# Fitting a helical minibinder to the strands of a PepSY domain

An exposed sheet of strands poses an awkward chemical problem. On this target, a PepSY domain-containing protein from Pseudomonadota, aromatic rings lie among lysines and glutamates, so a binder must cover greasy surface without stranding the charges beside it.

Target sequence: MRYLTLPALLLCSPFALAATECTNADQSTWQDPERFQAQLKEQGYQISKFKITEGNCYEIYGFDKDKRKVEIYHDPVTGKAVKTEIAD

Starting binder: MKEKLEEFLKEIFKKMFGFSNDELREEFNKEVGNDPKQREAFERFMDKLEKIEKDYEENPSEISEEEFDMRKMNAFHDFKDELEEIAKQ

Folding the sequences together gives this model.
């Protein structure tokens, strides 16, 4: 009978806004997705997957120029990396 | 819950290339609870990994290590999308 009430439900899952946020800029100011990807490939990246996220990021999965396995979120306006995860 | 899910996905991505299937299942059970939809998504992910591993083992001259890793990253991306969609419910 230790199941309690609303507090436990609130801890279990309010809808989350933990998605990485890259920009609030209008999409008209974003780099072209195809050109963005081409620029990364020119820099030595291999791109396995590309996604435009809810947080207005250009997210890629692939390999960086050092052949490390990466997931990177980029600001679509500037092309700068906002968050990087590197696999072991 | 949201922060737990994000940390779980981060750990899976960092470790999935060196973890055995048993280690991945252990990590899932430790961090992500008893939600049947989340477990179903995880099982689909594990099934994809198993197929990817089998194809690599059976075709080592045709599937490079890079292609093997790319297929695993794609499976992870699908799994992450499923979990994020479930979390919106």

The 89-residue minibinder met the target mainly through helices 1 and 4. A script chose the edits, and each mutant was compared with the parent sequence, meaning the best design up to that point. Every structure and effect on binding was computed, reflecting how a predictive model judged the interface, and none was measured.

## K14R + M46L

The first mutant, K14R + M46L, was predicted to bind more tightly than the parent sequence. In helix 1, Arg14 kept the backbone hydrogen bond that Lys14 had made to target Asp88. Position 46, in helix 3, had no lasting target contact with either side chain. The contacts left the gain unexplained, and both edits were carried forward.

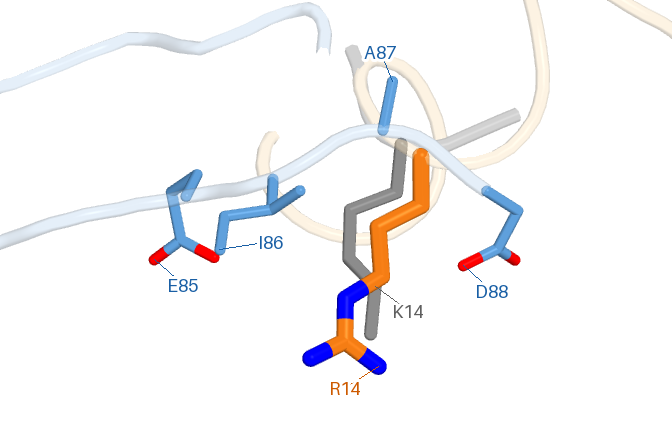
K14R beside target Glu85, Ile86, Ala87 and Asp88, with the old side chain gray, the new one orange and target residues blue. In every panel, a dashed line is a polar contact in that particular model; a bond that most other predictions lack is treated as absent in the text.

## K2L + H77Q

With K2L + H77Q, predicted recognition of the target deteriorated sharply. Binder Lys2 had rested on target Ala18, and His77, in helix 4, on target Lys49, Lys51 and Tyr61. The mutant could not be placed reliably, and neither edit could be singled out.

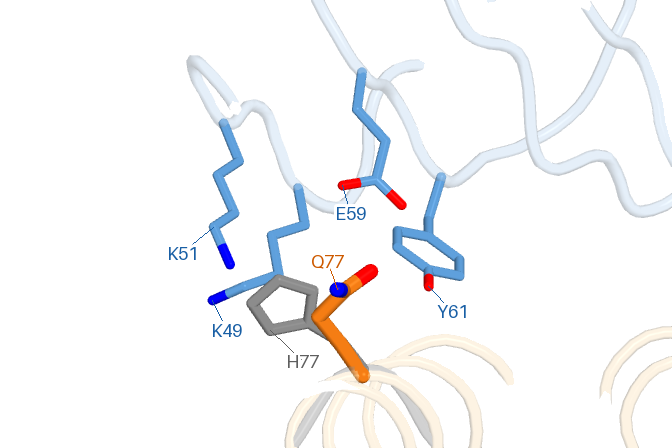
H77Q, overlaid on the parent's pose, with target Lys49, Lys51, Glu59 and Tyr61.

## E6K + F13V + R14S

The complex bearing E6K + F13V + R14S was likely far looser, and no convincing arrangement emerged. Binder Glu6 had only grazed target Leu17, and Arg14 had bonded through its backbone. Phe13, however, had nestled among target Tyr61, Lys69 to Glu71, and Glu85 to Ala87. Valine probably could not fill that space, though the other edits may have contributed.

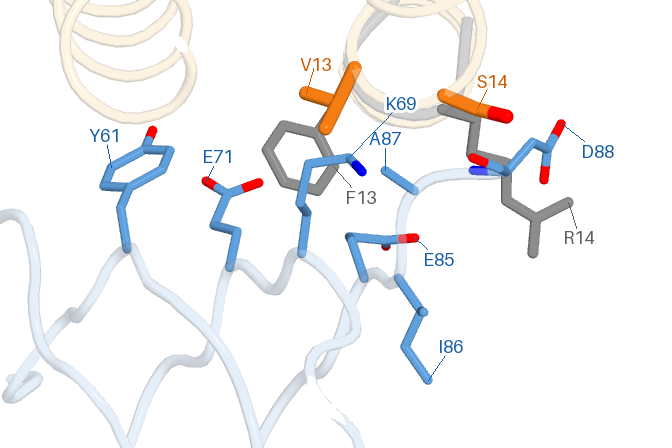
F13V and R14S, overlaid on the parent's pose, near target Tyr61, Lys69, Glu71 and Glu85 to Asp88.

## F8L + K10R + E53K

Next came F8L + K10R + E53K, which gave a tighter predicted binder. Positions 8 and 53 had no persistent target contacts before or after. Arg10 lay against target Glu85, as Lys10 had, but also approached the like charge of target Lys83. Nothing there clearly accounted for the improvement. All three edits joined the parent sequence.

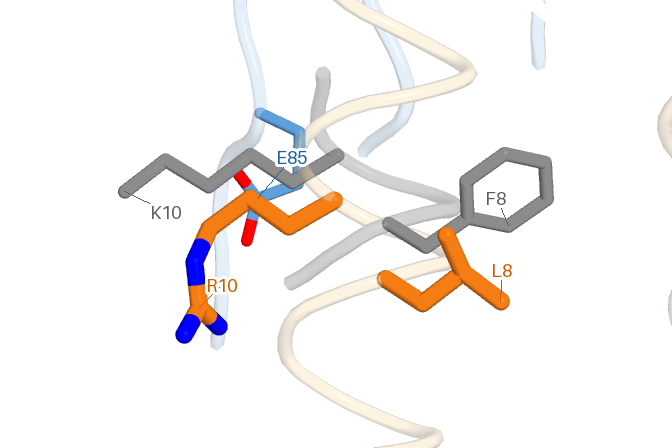
K10R and F8L, with target Glu85.

## E3H + M70F + F76T

Making E3H + M70F + F76T greatly weakened predicted recognition, leaving no dependable binding mode. Binder Glu3 had brushed target Pro14 and Ala16. In helix 4, Met70 had covered target Ser48 and Phe63, while Phe76 leaned on target Tyr61. Either stiffening the methionine into a ring or removing the existing ring could have spoiled the fit.

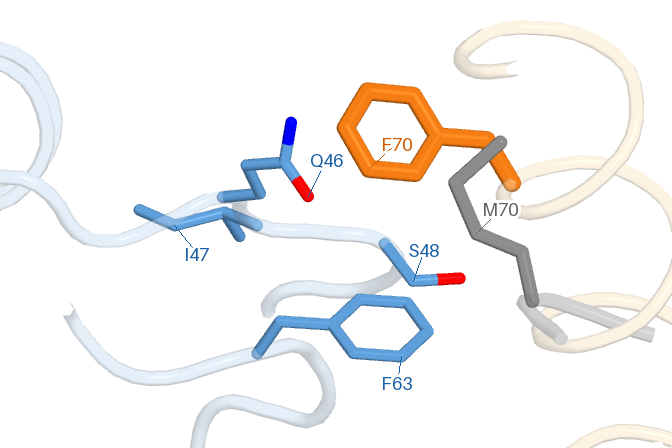
M70F with target Gln46, Ile47, Ser48 and Phe63.

## D47E

The complex with D47E was likely about as tight as the parent's. This helix 3 edit lengthened an acidic side chain without changing its charge, and neither version engaged the target steadily. It was not kept.

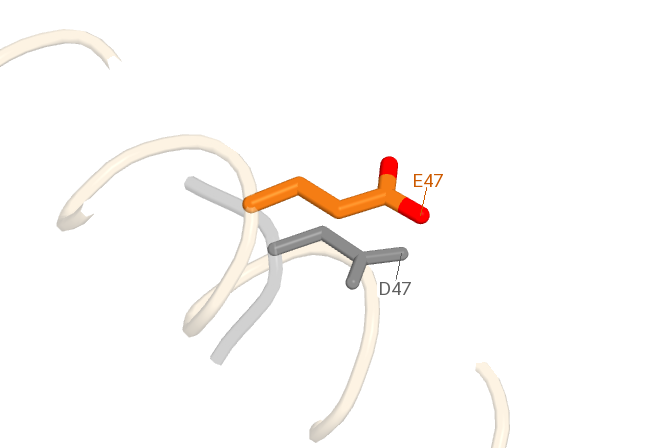
D47E, with no target residue near enough to draw.

## R10Y + F13V + M73L

The R10Y + F13V + M73L mutant was predicted to be a much looser binder and found no reliable placement. It gave up the positive charge beside target Glu85 and again shrank binder Phe13. It also put a branched leucine where Met73 had stretched across target Tyr61, Gly62, Phe63 and Lys69. Any of these changes might have been costly.

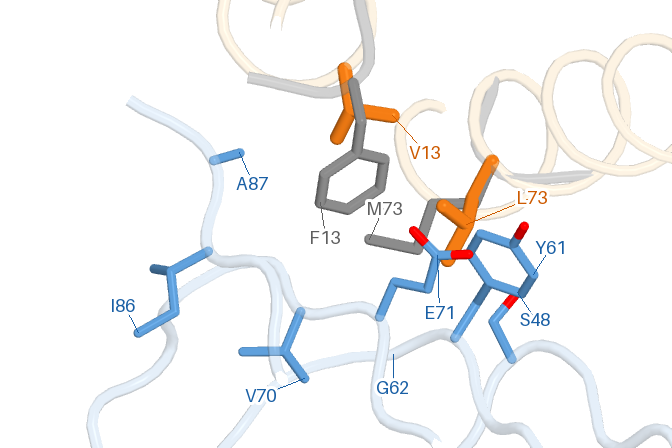
F13V and M73L, overlaid on the parent's pose, near target Tyr61, Gly62, Val70, Glu71 and Ala87.

## E3M + H77W + A87M

Under E3M + H77W + A87M, modelled recognition fell steeply. Binder Trp77 kept the histidine's partners and added target Phe50 and Glu59. Yet binder Met73 lost target Tyr61 and Lys69, and Arg14 lost a salt bridge to target Asp88. Met3 made no steady contact, and Met87 merely skimmed target Phe15, whereas the alanine had sat on Ala16. The bulky tryptophan may have gained its contacts at its neighbors' expense.

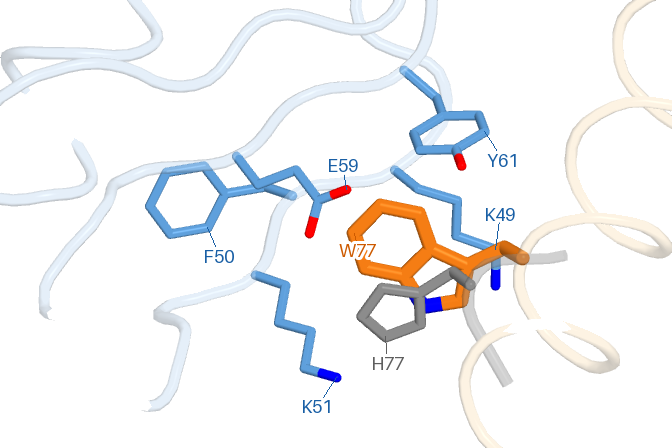
H77W with target Lys49, Phe50, Lys51, Glu59 and Tyr61.

## L5P + K80R

The complex carrying L5P + K80R was likely looser. Binder Leu5 had packed against target Leu17, while proline, which tends to disrupt helices, only grazed it and Ala16. Lys80 had formed salt bridges with target Glu59 and Glu71 and a hydrogen bond to target Tyr73. Arginine preserved all but the Glu59 bridge, suggesting that shape mattered alongside charge, although the proline could also explain the decline.

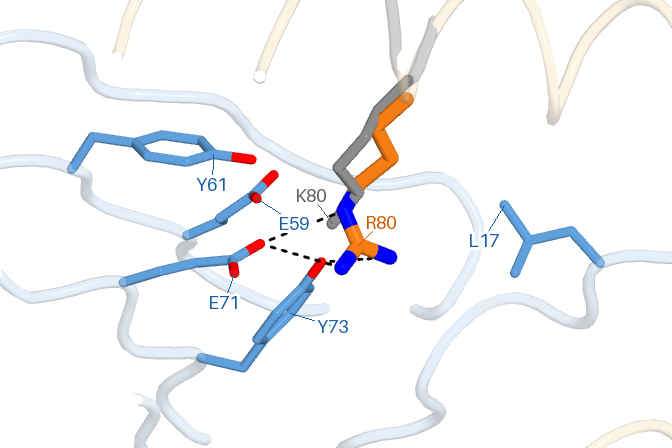
K80R with target Leu17, Glu59, Tyr61, Glu71 and Tyr73.

## H77S

Evaluated alone, H77S produced a far tighter predicted binder. Serine still touched target Lys49 and Tyr61, but replaced the histidine's packing against target Lys51 with a hydrogen bond. Elsewhere, binder Arg10 no longer crowded target Lys83, and binder Glu84 lost a salt bridge to Lys51. A small hydroxyl side chain plausibly let the helix settle while satisfying the lysine. The edit was carried forward.

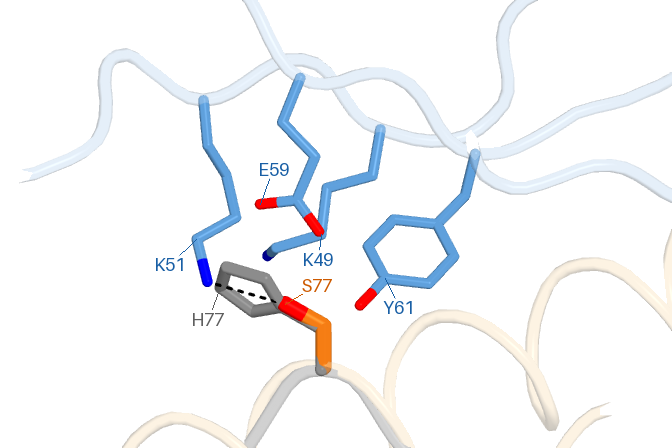
H77S with target Lys49, Lys51, Glu59 and Tyr61.

## S77Y

Once S77Y was made, predicted recognition worsened greatly. Tyrosine contacted target Lys49, Lys51 and Tyr61, but the hydrogen bond vanished. Helix 1 gained contacts, including a salt bridge from Glu6 to target Lys83, yet Arg10 again neared that lysine and Phe13 lost target Ile86. A hydroxyl at the end of a large ring apparently could not stand in for one close to the backbone.

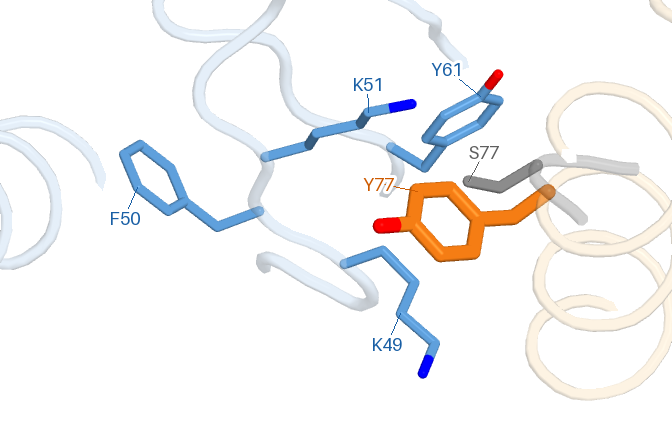
S77Y with target Lys49, Phe50, Lys51 and Tyr61.

## F13Y + M73V

With F13Y + M73V, the complex was likely much looser, and its geometry was unresolved. Both binder positions had packed against target Tyr61 and Lys69. Tyrosine may have pushed a hydroxyl into a snug site, or valine may have fallen short of the methionine's reach.

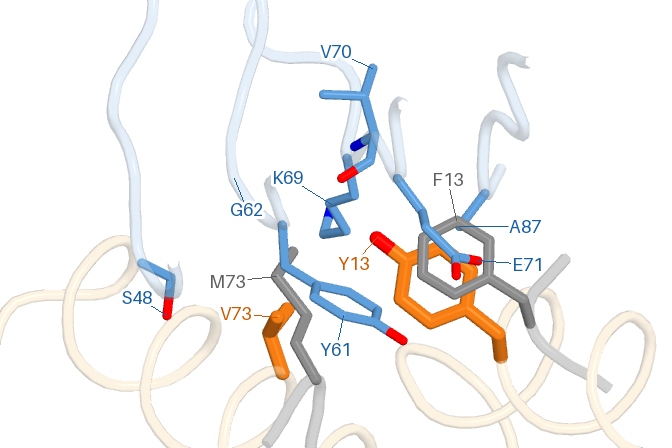
F13Y and M73V near target Tyr61, Gly62, Lys69, Val70, Glu71 and Ala87.

## F17Y + S77T + A87Y

The F17Y + S77T + A87Y binder was expected to hold the target far more loosely. Its Tyr17 kept the phenylalanine's contacts with target Lys69 and Ala87, but Tyr87 lost the alanine's hold on target Ala16 and Leu17. Thr77 touched target Lys49 and Tyr61 without bonding to Lys51. Binder Asn74 gained a hydrogen bond to target Ser48, while packing thinned elsewhere. Threonine's extra methyl may have misdirected its hydroxyl, though that edit was not isolated.

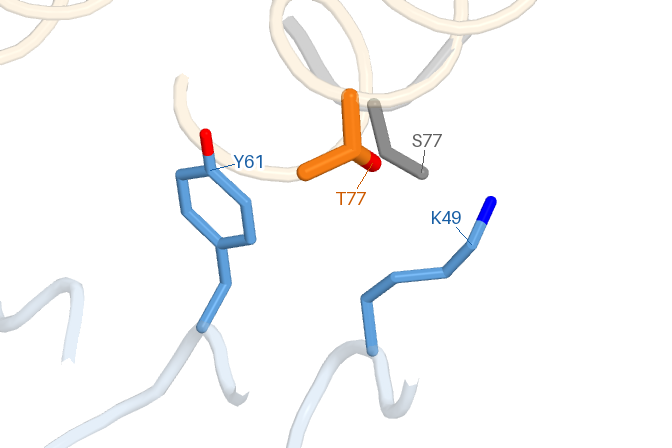
S77T, with the old binder overlaid on the new pose, beside target Lys49 and Tyr61.

## M73H

M73H by itself severely impaired predicted recognition, and no trustworthy complex formed in the model. Binder Met73 had lain across target Tyr61, Gly62, Phe63 and Lys69. A rigid, polar imidazole was probably a poor substitute for a flexible, greasy chain on that aromatic patch.

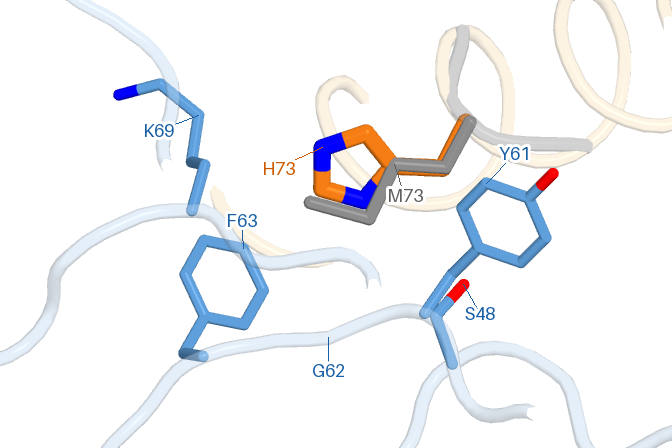
M73H, overlaid on the parent's pose, with target Ser48, Tyr61, Gly62, Phe63 and Lys69.

## L5F + Q38K

The complex with L5F + Q38K was likely looser. Binder Phe5 lost the leucine's contact with target Leu17, and Lys38, in helix 3, lost the glutamine's glancing touch on target Phe15. Binder Leu9 and Glu84 also let go of Leu17, and Phe13 of target Ile86. The larger ring may have disturbed the cluster around Leu17.

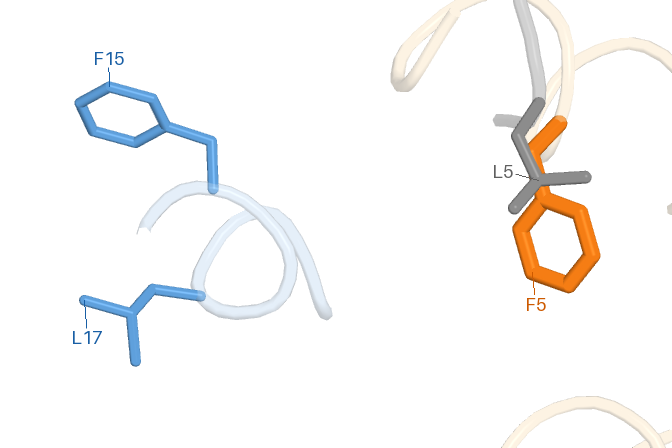
L5F with target Phe15 and Leu17.

## D35Y + E66Q + D69L

Finally, D35Y + E66Q + D69L gave a much weaker predicted binder whose position was uncertain. Binder Asp35, in a loop, had scarcely reached target Phe15. Glu66 and Asp69, in helix 4, had flanked target Phe63, with Asp69 also forming a salt bridge to target Lys69. Removing acids from this lysine-bearing edge was a plausible cause.

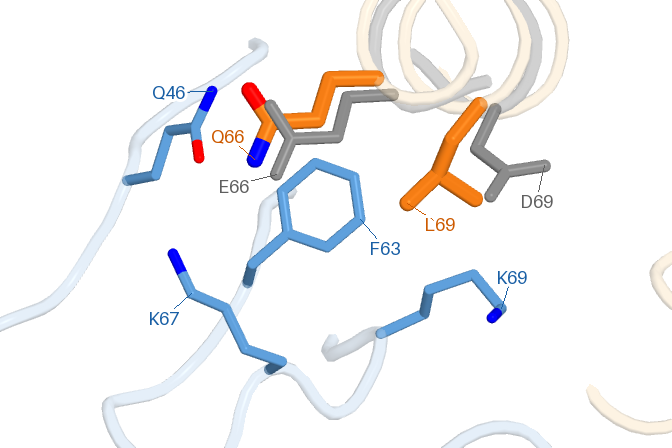
E66Q and D69L, overlaid on the parent's pose, with target Gln46, Phe63, Lys67 and Lys69.

## What the target wants from a binder

The best design combined F8L + K10R + K14R + M46L + E53K + H77S. It had a confidently modelled interface and was predicted to bind far better than the starting binder.

Final binder: MKEKLEELLREIFRKMFGFSNDELREEFNKEVGNDPKQREAFERFLDKLEKIKKDYEENPSEISEEEFDMRKMNAFSDFKDELEEIAKQ

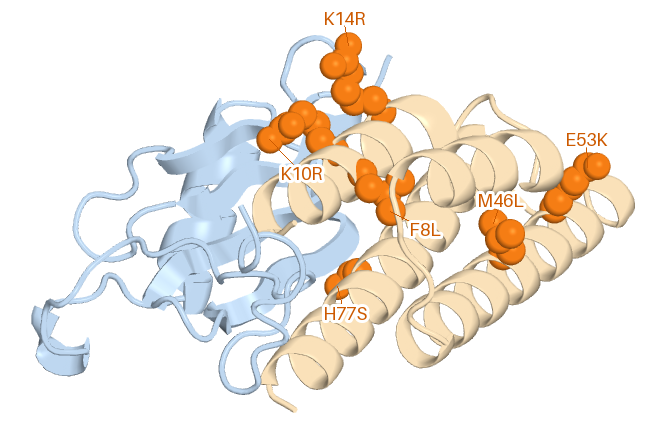
The final complex, with the target pale blue, the binder pale orange and side chains changed from the start as orange spheres.

The predictions favored a hydrophobic center, with binder Phe13, Met73 and Phe76 around target Tyr61, Phe17 against target Lys69, and Met70 on target Phe63. The clearest evidence, from single edits, supported flexible methionine at binder position 73 and small, hydrogen-bonding serine at position 77.

Around that center, the favored design matched charges. Binder Arg10 and Arg14 met target Glu85 and Asp88, Lys80 bridged target Glu59 and Glu71, and Lys88 reached target Glu54. Binder Asp69 and Asp81 answered target Lys69 and Lys51. Binder Leu5, Leu9 and Ala87 gathered around target Leu17 in a loop.

The predictions argued against large rings at binder position 77 and histidine at 73. More tentatively, since those edits came in groups, they disfavored replacing binder Phe13, Leu5 or Lys80, enlarging Ala87, or neutralizing Glu66 and Asp69. On this modelled surface, a well-fitted side chain appeared to be worth more than a bigger one.